Side-chain replacements in a minibinder against a bacterial VOC domain-containing protein

The target was a bacterial VOC domain-containing protein.

Target sequence: MKLNHIHVGVCDLTAALEWLDRVWKLKPQFHNERMATISFGSFILILDAAEVDSPATIGFESDDCDRDFKAVLERGAVALESPGNKAWGARAAYIQGPGKLKFEIEGPLG

Starting binder sequence: MEDLEKIREKLEDILDNLENGEFDDEDMMKAIHRIIRLILRLDEEKLLEMLNKADNEELSYKEKKEILKEVVEIMIEDIKRQN

A model of the two together, with the target as the first chain:
Amino acid sequence: MKLNHIHVGVCDLTAALEWLDRVWKLKPQFHNERMATISFGSFILILDAAEVDSPATIGFESDDCDRDFKAVLERGAVALESPGNKAWGARAAYIQGPGKLKFEIEGPLG
Amino acid sequence: MEDLEKIREKLEDILDNLENGEFDDEDMMKAIHRIIRLILRLDEEKLLEMLNKADNEELSYKEKKEILKEVVEIMIEDIKRQN
């Protein structure tokens, strides 16, 4: 599995983008009222506008979502959602991480 | 090379679901997220302007899907031309 994206909801998207530009000199490649994306080359930060700030979800790209989901459960991970085919053309599963972190395993349809 | 074929397969799966599936608003947002990730991975940033057209509240659900399909089809065709 490879780190592919990090997804966070923010209550003030404009302020979040201003902070990222000021502090890290990061600018989005795609930005509208609802979302922004910032590429770090090997992975992409996705910010969605939300009513309240949300925990980050760390997205892994997998060649086989079910295989990798099973492997992490065997190592003691707690499932939030078992693998399922999603309308957006991927098979995804979700795992509770430490603290409030969440993880997504996303791969080809099953 | 290997990555391009896998990316093409992902794009074909997205396209099939856009043609045959039913999307709620959350599904559409997640599809846009995935398409943007693939646009940036393929260095096709010009296609981002087309995606902004799909993020128009005055467009019907069907019209939004057609824009996303067009973007995905262009990316698929571009991969095929790399040989």
């Amino acid at each position: 599995m490879k780190l592919n994206h990090i997804h966070v909801g923010v209550c003030d998207l404009t302020a979040a983008l201003e902070w990222l530009d000021r502090v890290w000199k990061l600018k989005p490649q795609f930005h509208n009222e609802r979302m922004a994306t910032i590429s770090f080359g090997s992975f992409i930060l996705i910010l969605d506008a939300a009513e309240v700030d949300s925990p980050a979800t760390i997205g892994f790209e997998s060649d086989d979502c079910d295989r990798d989901f099973k492997a992490v459960l065997e190592r003691g991970a707690v499932a939030l959602e078992s693998p399922g085919n999603k309308a957006w053309g991927a098979r995804a599963a979700y795992i509770q991480g430490p603290g409030k972190l969440k993880f997504e395993i996303e791969g080809p349809l099953g | 090379m290997e990555d391009l074929e896998k990316i093409r397969e992902k794009l074909e799966d997205i396209l099939d679901n856009l043609e045959n599936g039913e999307f709620d608003d959350e599904d559409m947002m997640k599809a846009i997220h995935r398409i943007i990730r693939l646009i940036l991975r393929l260095d096709e940033e010009k296609l981002l302007e087309m995606l902004n057209k799909a993020d128009n509240e005055e467009l019907s659900y069907k019209e939004k899907k057609e824009i996303l399909k067009e973007v995905v089809e262009i990316m698929i065709e571009d991969i095929k031309r790399q040989n």

All structures and binding effects described here were calculated, and none was measured.

When the binder received D to G at position 13 and R to S at position 37, its predicted affinity fell. D13, in helix 1, had rested against target L109. R37, in helix 2, had hydrogen-bonded to target N4 and H5, packed against H5 and I44, and formed a salt bridge with E106. The short new residues only grazed the target, probably for lack of reach, although their effects could not be separated. The starting sequence remained the parent.

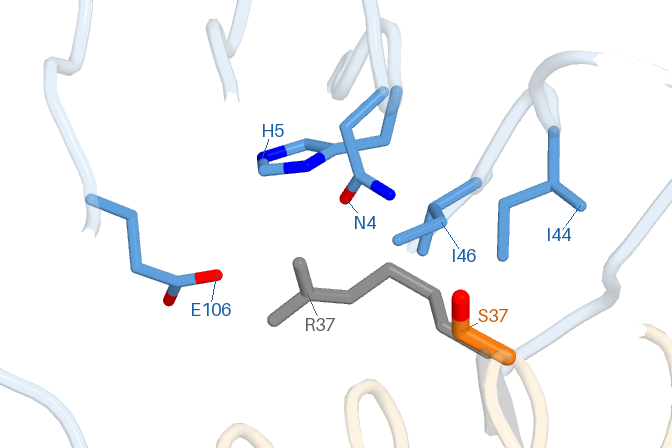
R to S at position 37 near target N4, H5, I44 and E106, with the old side chain gray, the new one orange and target residues blue. Only one of the repeated predictions is pictured each time, with dashes for its possible hydrogen bonds; the text goes by what most predictions agree on, which may be fewer bonds.

Upon replacement of L to F at position 48 and M to E at position 50, both in helix 3, the complex was predicted to form more readily. F48 lay against target Q29 and F30 as leucine had, while position 50 made no lasting contact in either form. Elsewhere, binder E45 gained contact with Q29, and binder R34 gained a hydrogen bond to the backbone of target G89. The aromatic ring may have covered this strand surface better, but neither replacement was tested alone. This design became the parent.

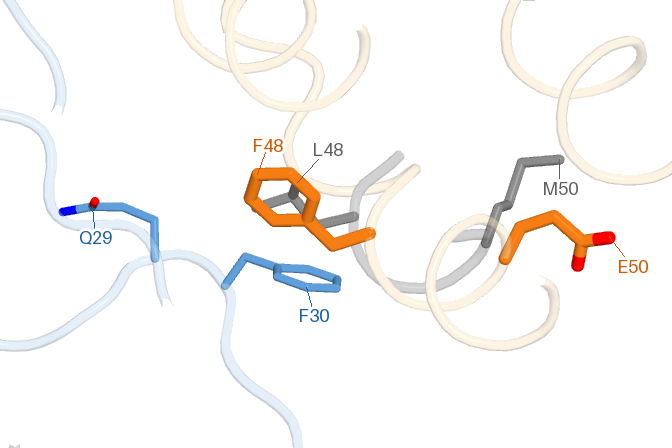
L to F at position 48 and M to E at position 50, shown with target Q29 and F30.

In the variant with E to Q at position 2 and N to G at position 52, predicted recognition of the target was poorer than in the parent. Position 2, in the N-terminal loop, lost only a glancing contact with target K2. In helix 3, N52 had packed against target F30 and hydrogen-bonded to N32, whereas glycine scarcely reached F30. Removal of that side chain was the likelier cause, and the parent was kept.

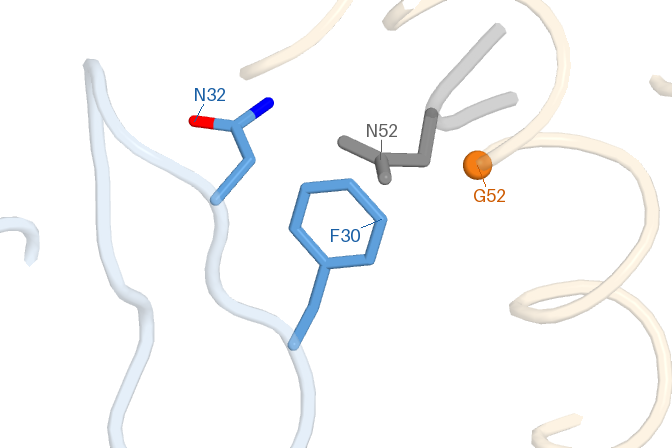
N to G at position 52 beside target F30 and N32.

Combining A to L at position 31 with R to Y at position 41, both in helix 2, was unfavorable for predicted binding. L31 met target W88 as alanine had. Y41 gave up the arginine's salt bridge with target E61 and found no stable partner. The cost could have come from the bulk of either new side chain or from the lost charge, and neither replacement was retained.

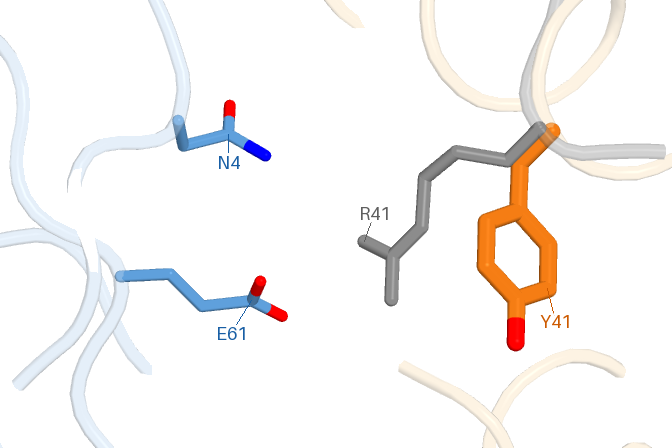
R to Y at position 41 near target N4 and E61.

Introducing I to N at position 14 and R to I at position 37 lowered the predicted affinity sharply. Position 14, in helix 1, had only brushed target W88 and G89. I37 kept contact with target I44 but could not reproduce the arginine's bonds to N4, H5 and E106, and binder R34 lost its hydrogen bond to G89. Both designs lacking R37 had fared worse, suggesting that this polar site needed a long, charged donor, although each carried a second replacement. The parent was unchanged.

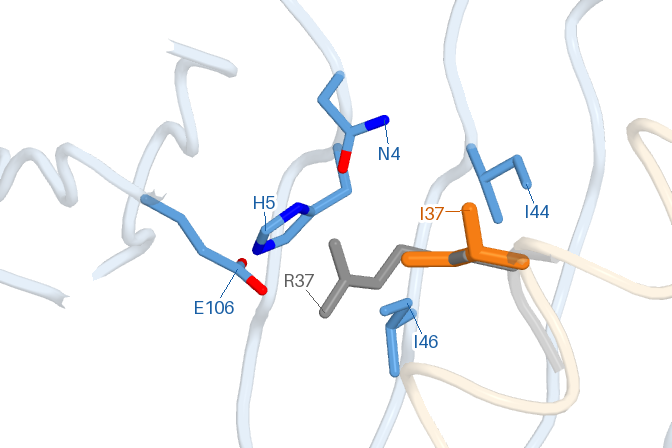
R to I at position 37 among target N4, H5, I44 and E106.

With K to M at position 30, in helix 2, the modelled complex formed more readily. Both side chains packed against target W88, so the gain involved no new partner. Methionine is similar in length to lysine but uncharged, and it probably sat more comfortably against the indole ring. This single replacement was carried forward in the new parent.

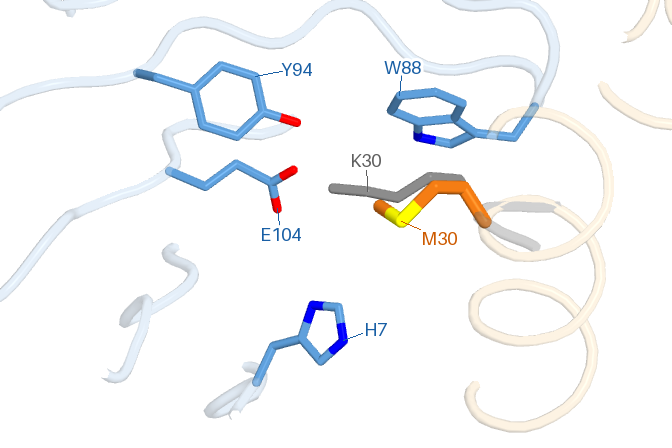
K to M at position 30 with target H7, W88, Y94 and E104.

For the design with N to I at position 17 and D to S at position 27, computed recognition was far poorer than for the parent. N17, in helix 1, had hydrogen-bonded to the backbone of target K86 and A87, and D27, in helix 2, had rested on A87. The variant could not be placed reliably on the target, leaving its contacts unknown. An isoleucine side chain cannot form hydrogen bonds, which offered a plausible but unproven explanation. Both replacements were discarded.

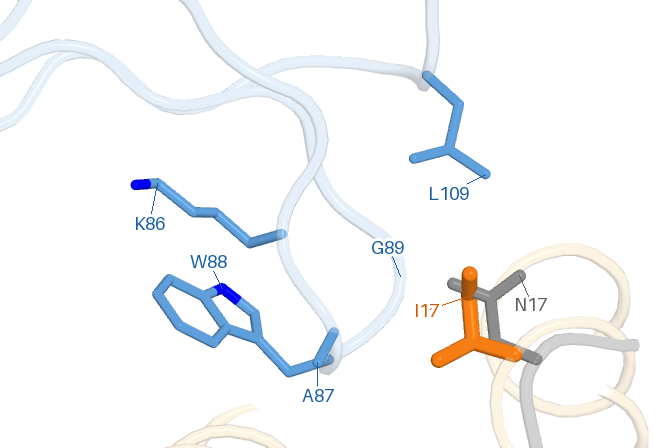
N to I at position 17 near target K86, A87 and W88.

Pairing N to D at position 52 with D to F at position 55, both in helix 3, was predicted to favor binding. D52 preserved the contact with target F30 and the hydrogen bond to N32. F55 gave up the aspartate's hydrogen bond to N32 and salt bridge with target R34, and instead lay across target F30, N32, R34 and M35. Burial of this broad patch probably outweighed the lost polar bonds, though D52 may also have contributed. The pair entered the parent.

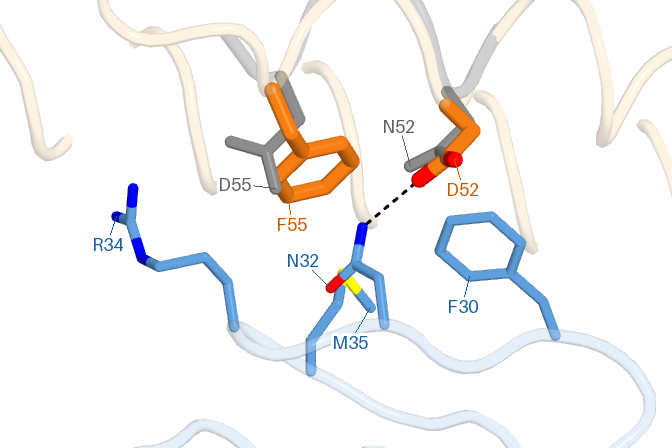
D to F at position 55 and N to D at position 52 against target F30, N32, R34 and M35.

When D to E at position 13 was introduced alone, predicted affinity fell. Glutamate retained both the negative charge and the contact with target L109, so the contacts did not account for the loss. The parent kept its aspartate.

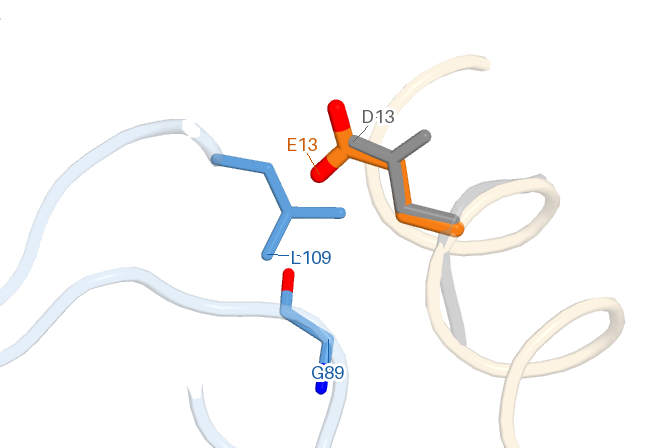
D to E at position 13 beside target G89 and L109.

Upon replacement of E to R at position 9, in helix 1, the complex was expected to form about as readily as before. Neither residue engaged the target consistently, which probably explained why charge reversal was tolerated. The replacement was not adopted.

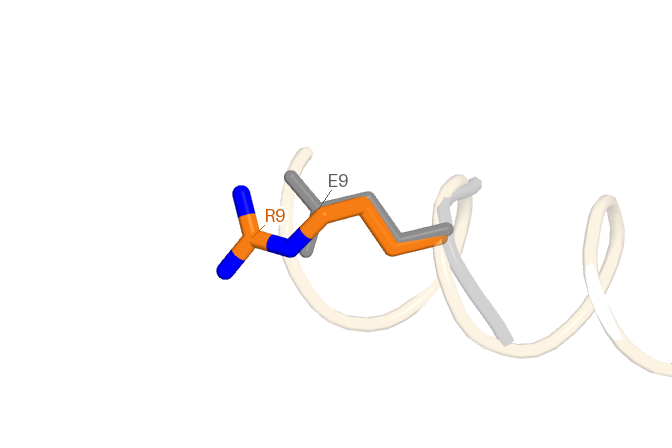
E to R at position 9, with no target residue close enough to be drawn.

In the design combining D to E at position 13 with I to V at position 36, modelled recognition was poorer than in the parent. E13 again touched target L109. In helix 2, I36 had packed against target F30, M35 and T37, whereas the smaller valine reached only T37. Binder R34 also lost a hydrogen bond to the backbone of target W88. Because E13 was unfavorable by itself, the thinner packing could not be assigned a cost of its own. The parent was retained.

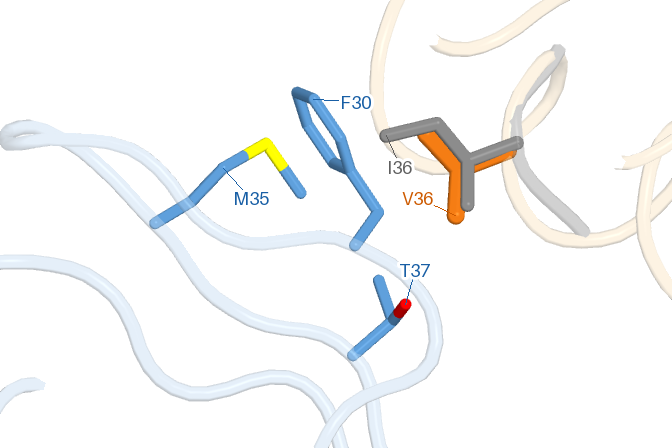
I to V at position 36 near target F30, M35 and T37.

The replacement D to E at position 3 was essentially neutral for predicted binding. This N-terminal loop position had no persistent target contact with either acidic side chain, and the parent stayed as it was.

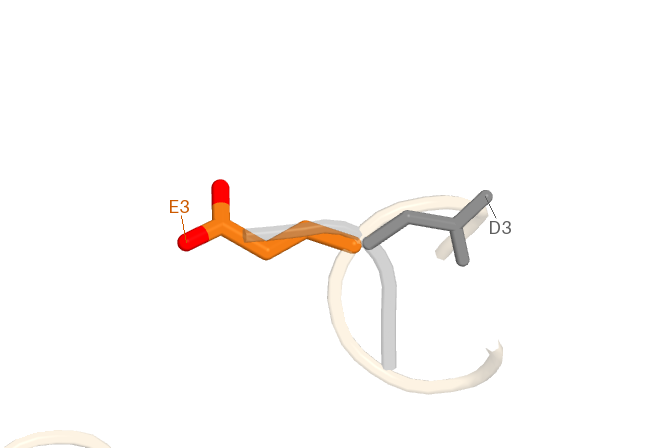
D to E at position 3, with no target residue within drawing range.

Placing K to E at position 10 in the binder reduced the computed affinity. This helix 1 lysine had formed a salt bridge with target E61, and glutamate put a like charge beside that residue instead. The salt bridge between binder R34 and target E106 also disappeared. Exchanging attraction for repulsion probably caused the decline, and K10 was kept.

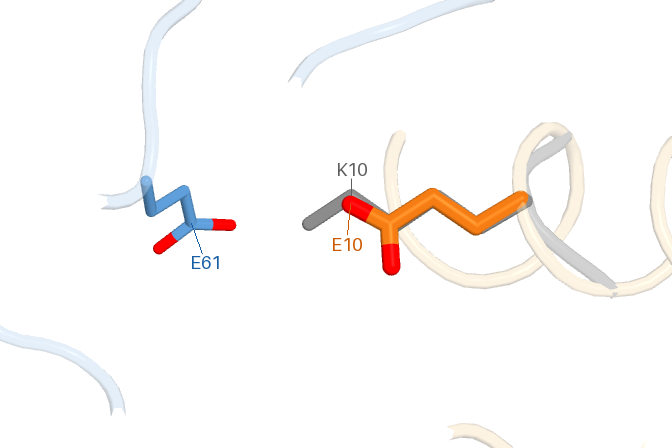
K to E at position 10 next to target E61.

With R to W at position 34 and F to Y at position 48, the complex was predicted to form much less readily. Binder R34, in helix 2, had hydrogen-bonded to the backbone of target W88 and G89, packed on A90 and paired with E106. Tryptophan lay against W88 and E106 without any of those polar bonds. Y48 still met target Q29 and F30, although binder E45 lost contact with Q29. Loss of the arginine network seemed the main cause, but it was not isolated. Neither replacement was carried forward.

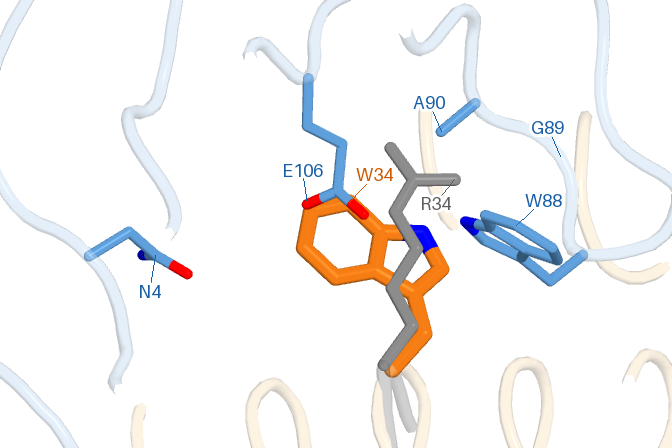
R to W at position 34 near target W88, G89, A90 and E106.

In the variant with E to Y at position 26, in helix 2, predicted recognition roughly equalled that of the parent. Tyrosine reached target W88, whereas glutamate had made no regular contact. Added packing thus brought no clear benefit here, and the parent was unchanged.

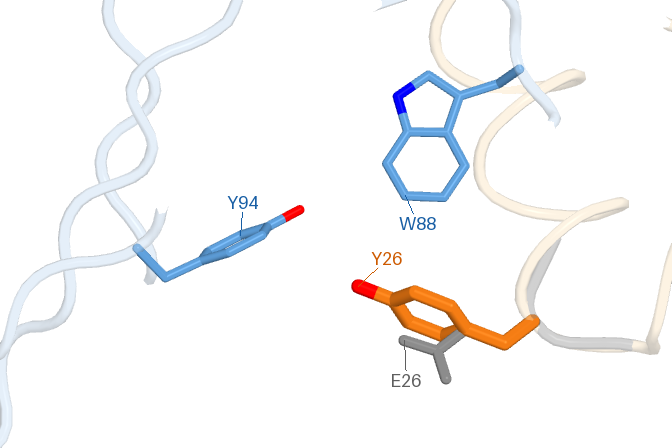
E to Y at position 26 with target W88 and Y94.

Together, F to Y at position 23 and R to A at position 41 were about neutral for modelled binding. Y23, in the loop before helix 2, kept the packing against target A87 and added a hydrogen bond to its backbone. A41 lost the salt bridge with target E61. Either the effects cancelled or both were small, so the earlier loss with Y41 could not be blamed simply on that bridge. The pair was not adopted.

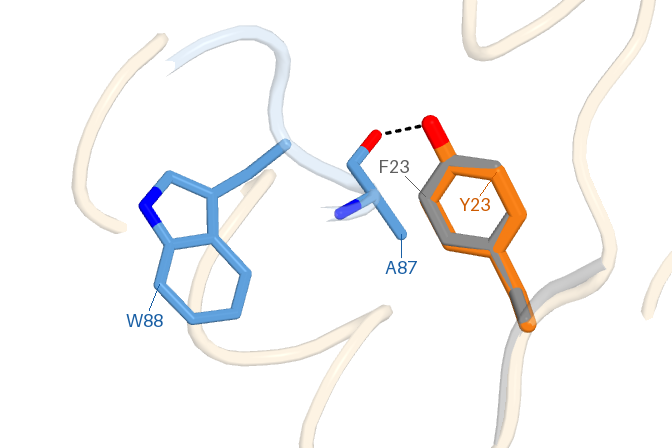
F to Y at position 23 beside target A87 and W88.

When the binder carried E to R at position 2, its predicted affinity held. Neither side chain stayed in contact with the target, consistent with a permissive N-terminal loop. The parent retained E2.

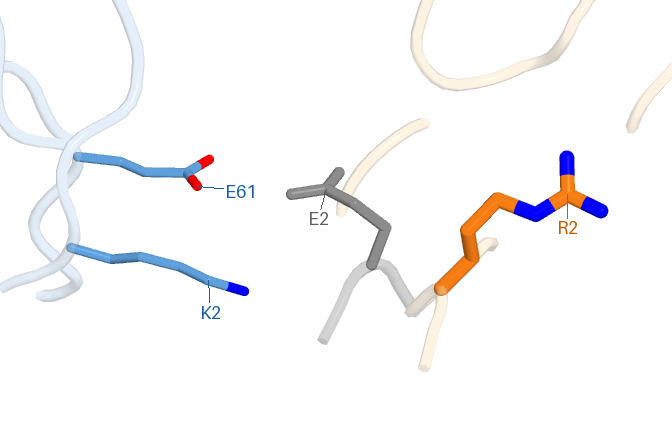
E to R at position 2, shown with target K2 and E61.

Upon replacement of E to Y at position 2 and F to I at position 48, the computed complex formed less readily. Y2 remained uninvolved, while I48 kept contact with target F30 but lost Q29. Binder E45 also lost Q29, and binder R34 lost its hydrogen bonds to the W88 and G89 backbone. Since position 2 had tolerated arginine, the smaller, branched isoleucine was the more probable cause. The parent was kept.

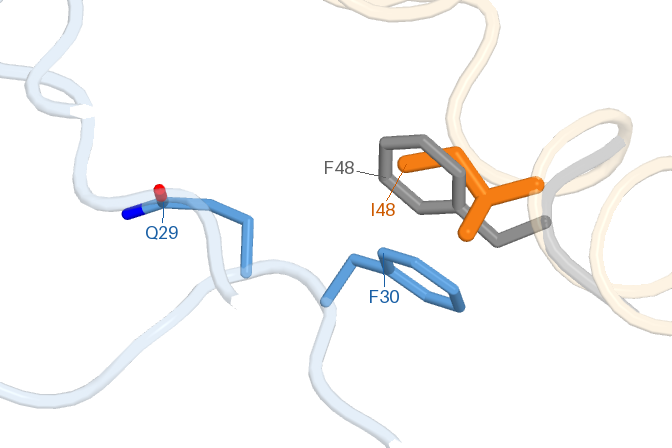
F to I at position 48 against target Q29 and F30.

In the design with M to K at position 29, in helix 2, expected recognition was comparable to the parent's. Methionine had only skimmed target R34, M35 and D48. Lysine packed against D48 but formed no salt bridge, and binder R37 lost contact with target I46. Any gains and losses apparently balanced, and M29 was retained.

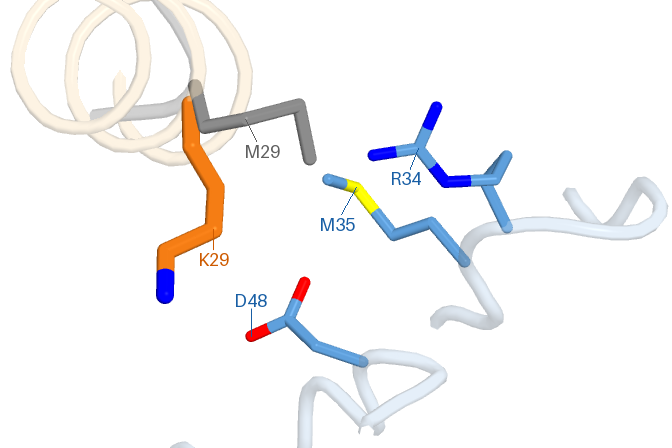
M to K at position 29 near target R34, M35 and D48.

The best design overall carried K to M at position 30, L to F at position 48, M to E at position 50, N to D at position 52 and D to F at position 55. It was predicted to bind far better than the starting sequence, and its interface was modelled with confidence.

Best binder sequence: MEDLEKIREKLEDILDNLENGEFDDEDMMMAIHRIIRLILRLDEEKLFEELDKAFNEELSYKEKKEILKEVVEIMIEDIKRQN

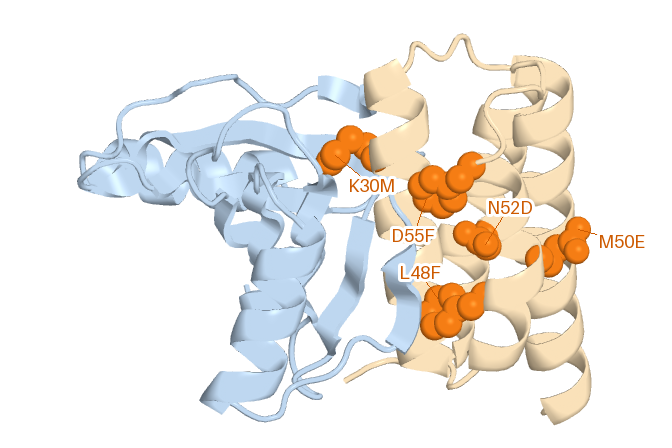
The complete final complex, with the target pale blue, the binder pale orange and side chains differing from the start as orange spheres.

The predictions favored a binder with a polar core to its interface and nonpolar packing on either side. In helix 2, binder R34 and R37 supplied long, positive side chains that paired with target E106 and bonded to the W88 and G89 backbone and to N4 and H5, respectively. Binder H33, which hydrogen-bonded to target D48, was never varied. On one side, target W88 favored methionine over lysine at binder position 30. On the other, the best design covered the target surface from Q29 to M35 with I36, F48 and F55, and kept a hydrogen-bonding side chain at position 52. Helix 1 did best with lysine at position 10 opposite target E61, aspartate at 13, and asparagine at 17 against the K86 and A87 backbone.

The predictions argued directly against glutamate at binder positions 10 and 13. On the weaker evidence of paired replacements, they also argued against losing the arginine at 34 or 37, and against isoleucine at 17 or 48 and glycine at 52. The single replacements at positions 2, 3, 9, 26 and 29 made little predicted difference.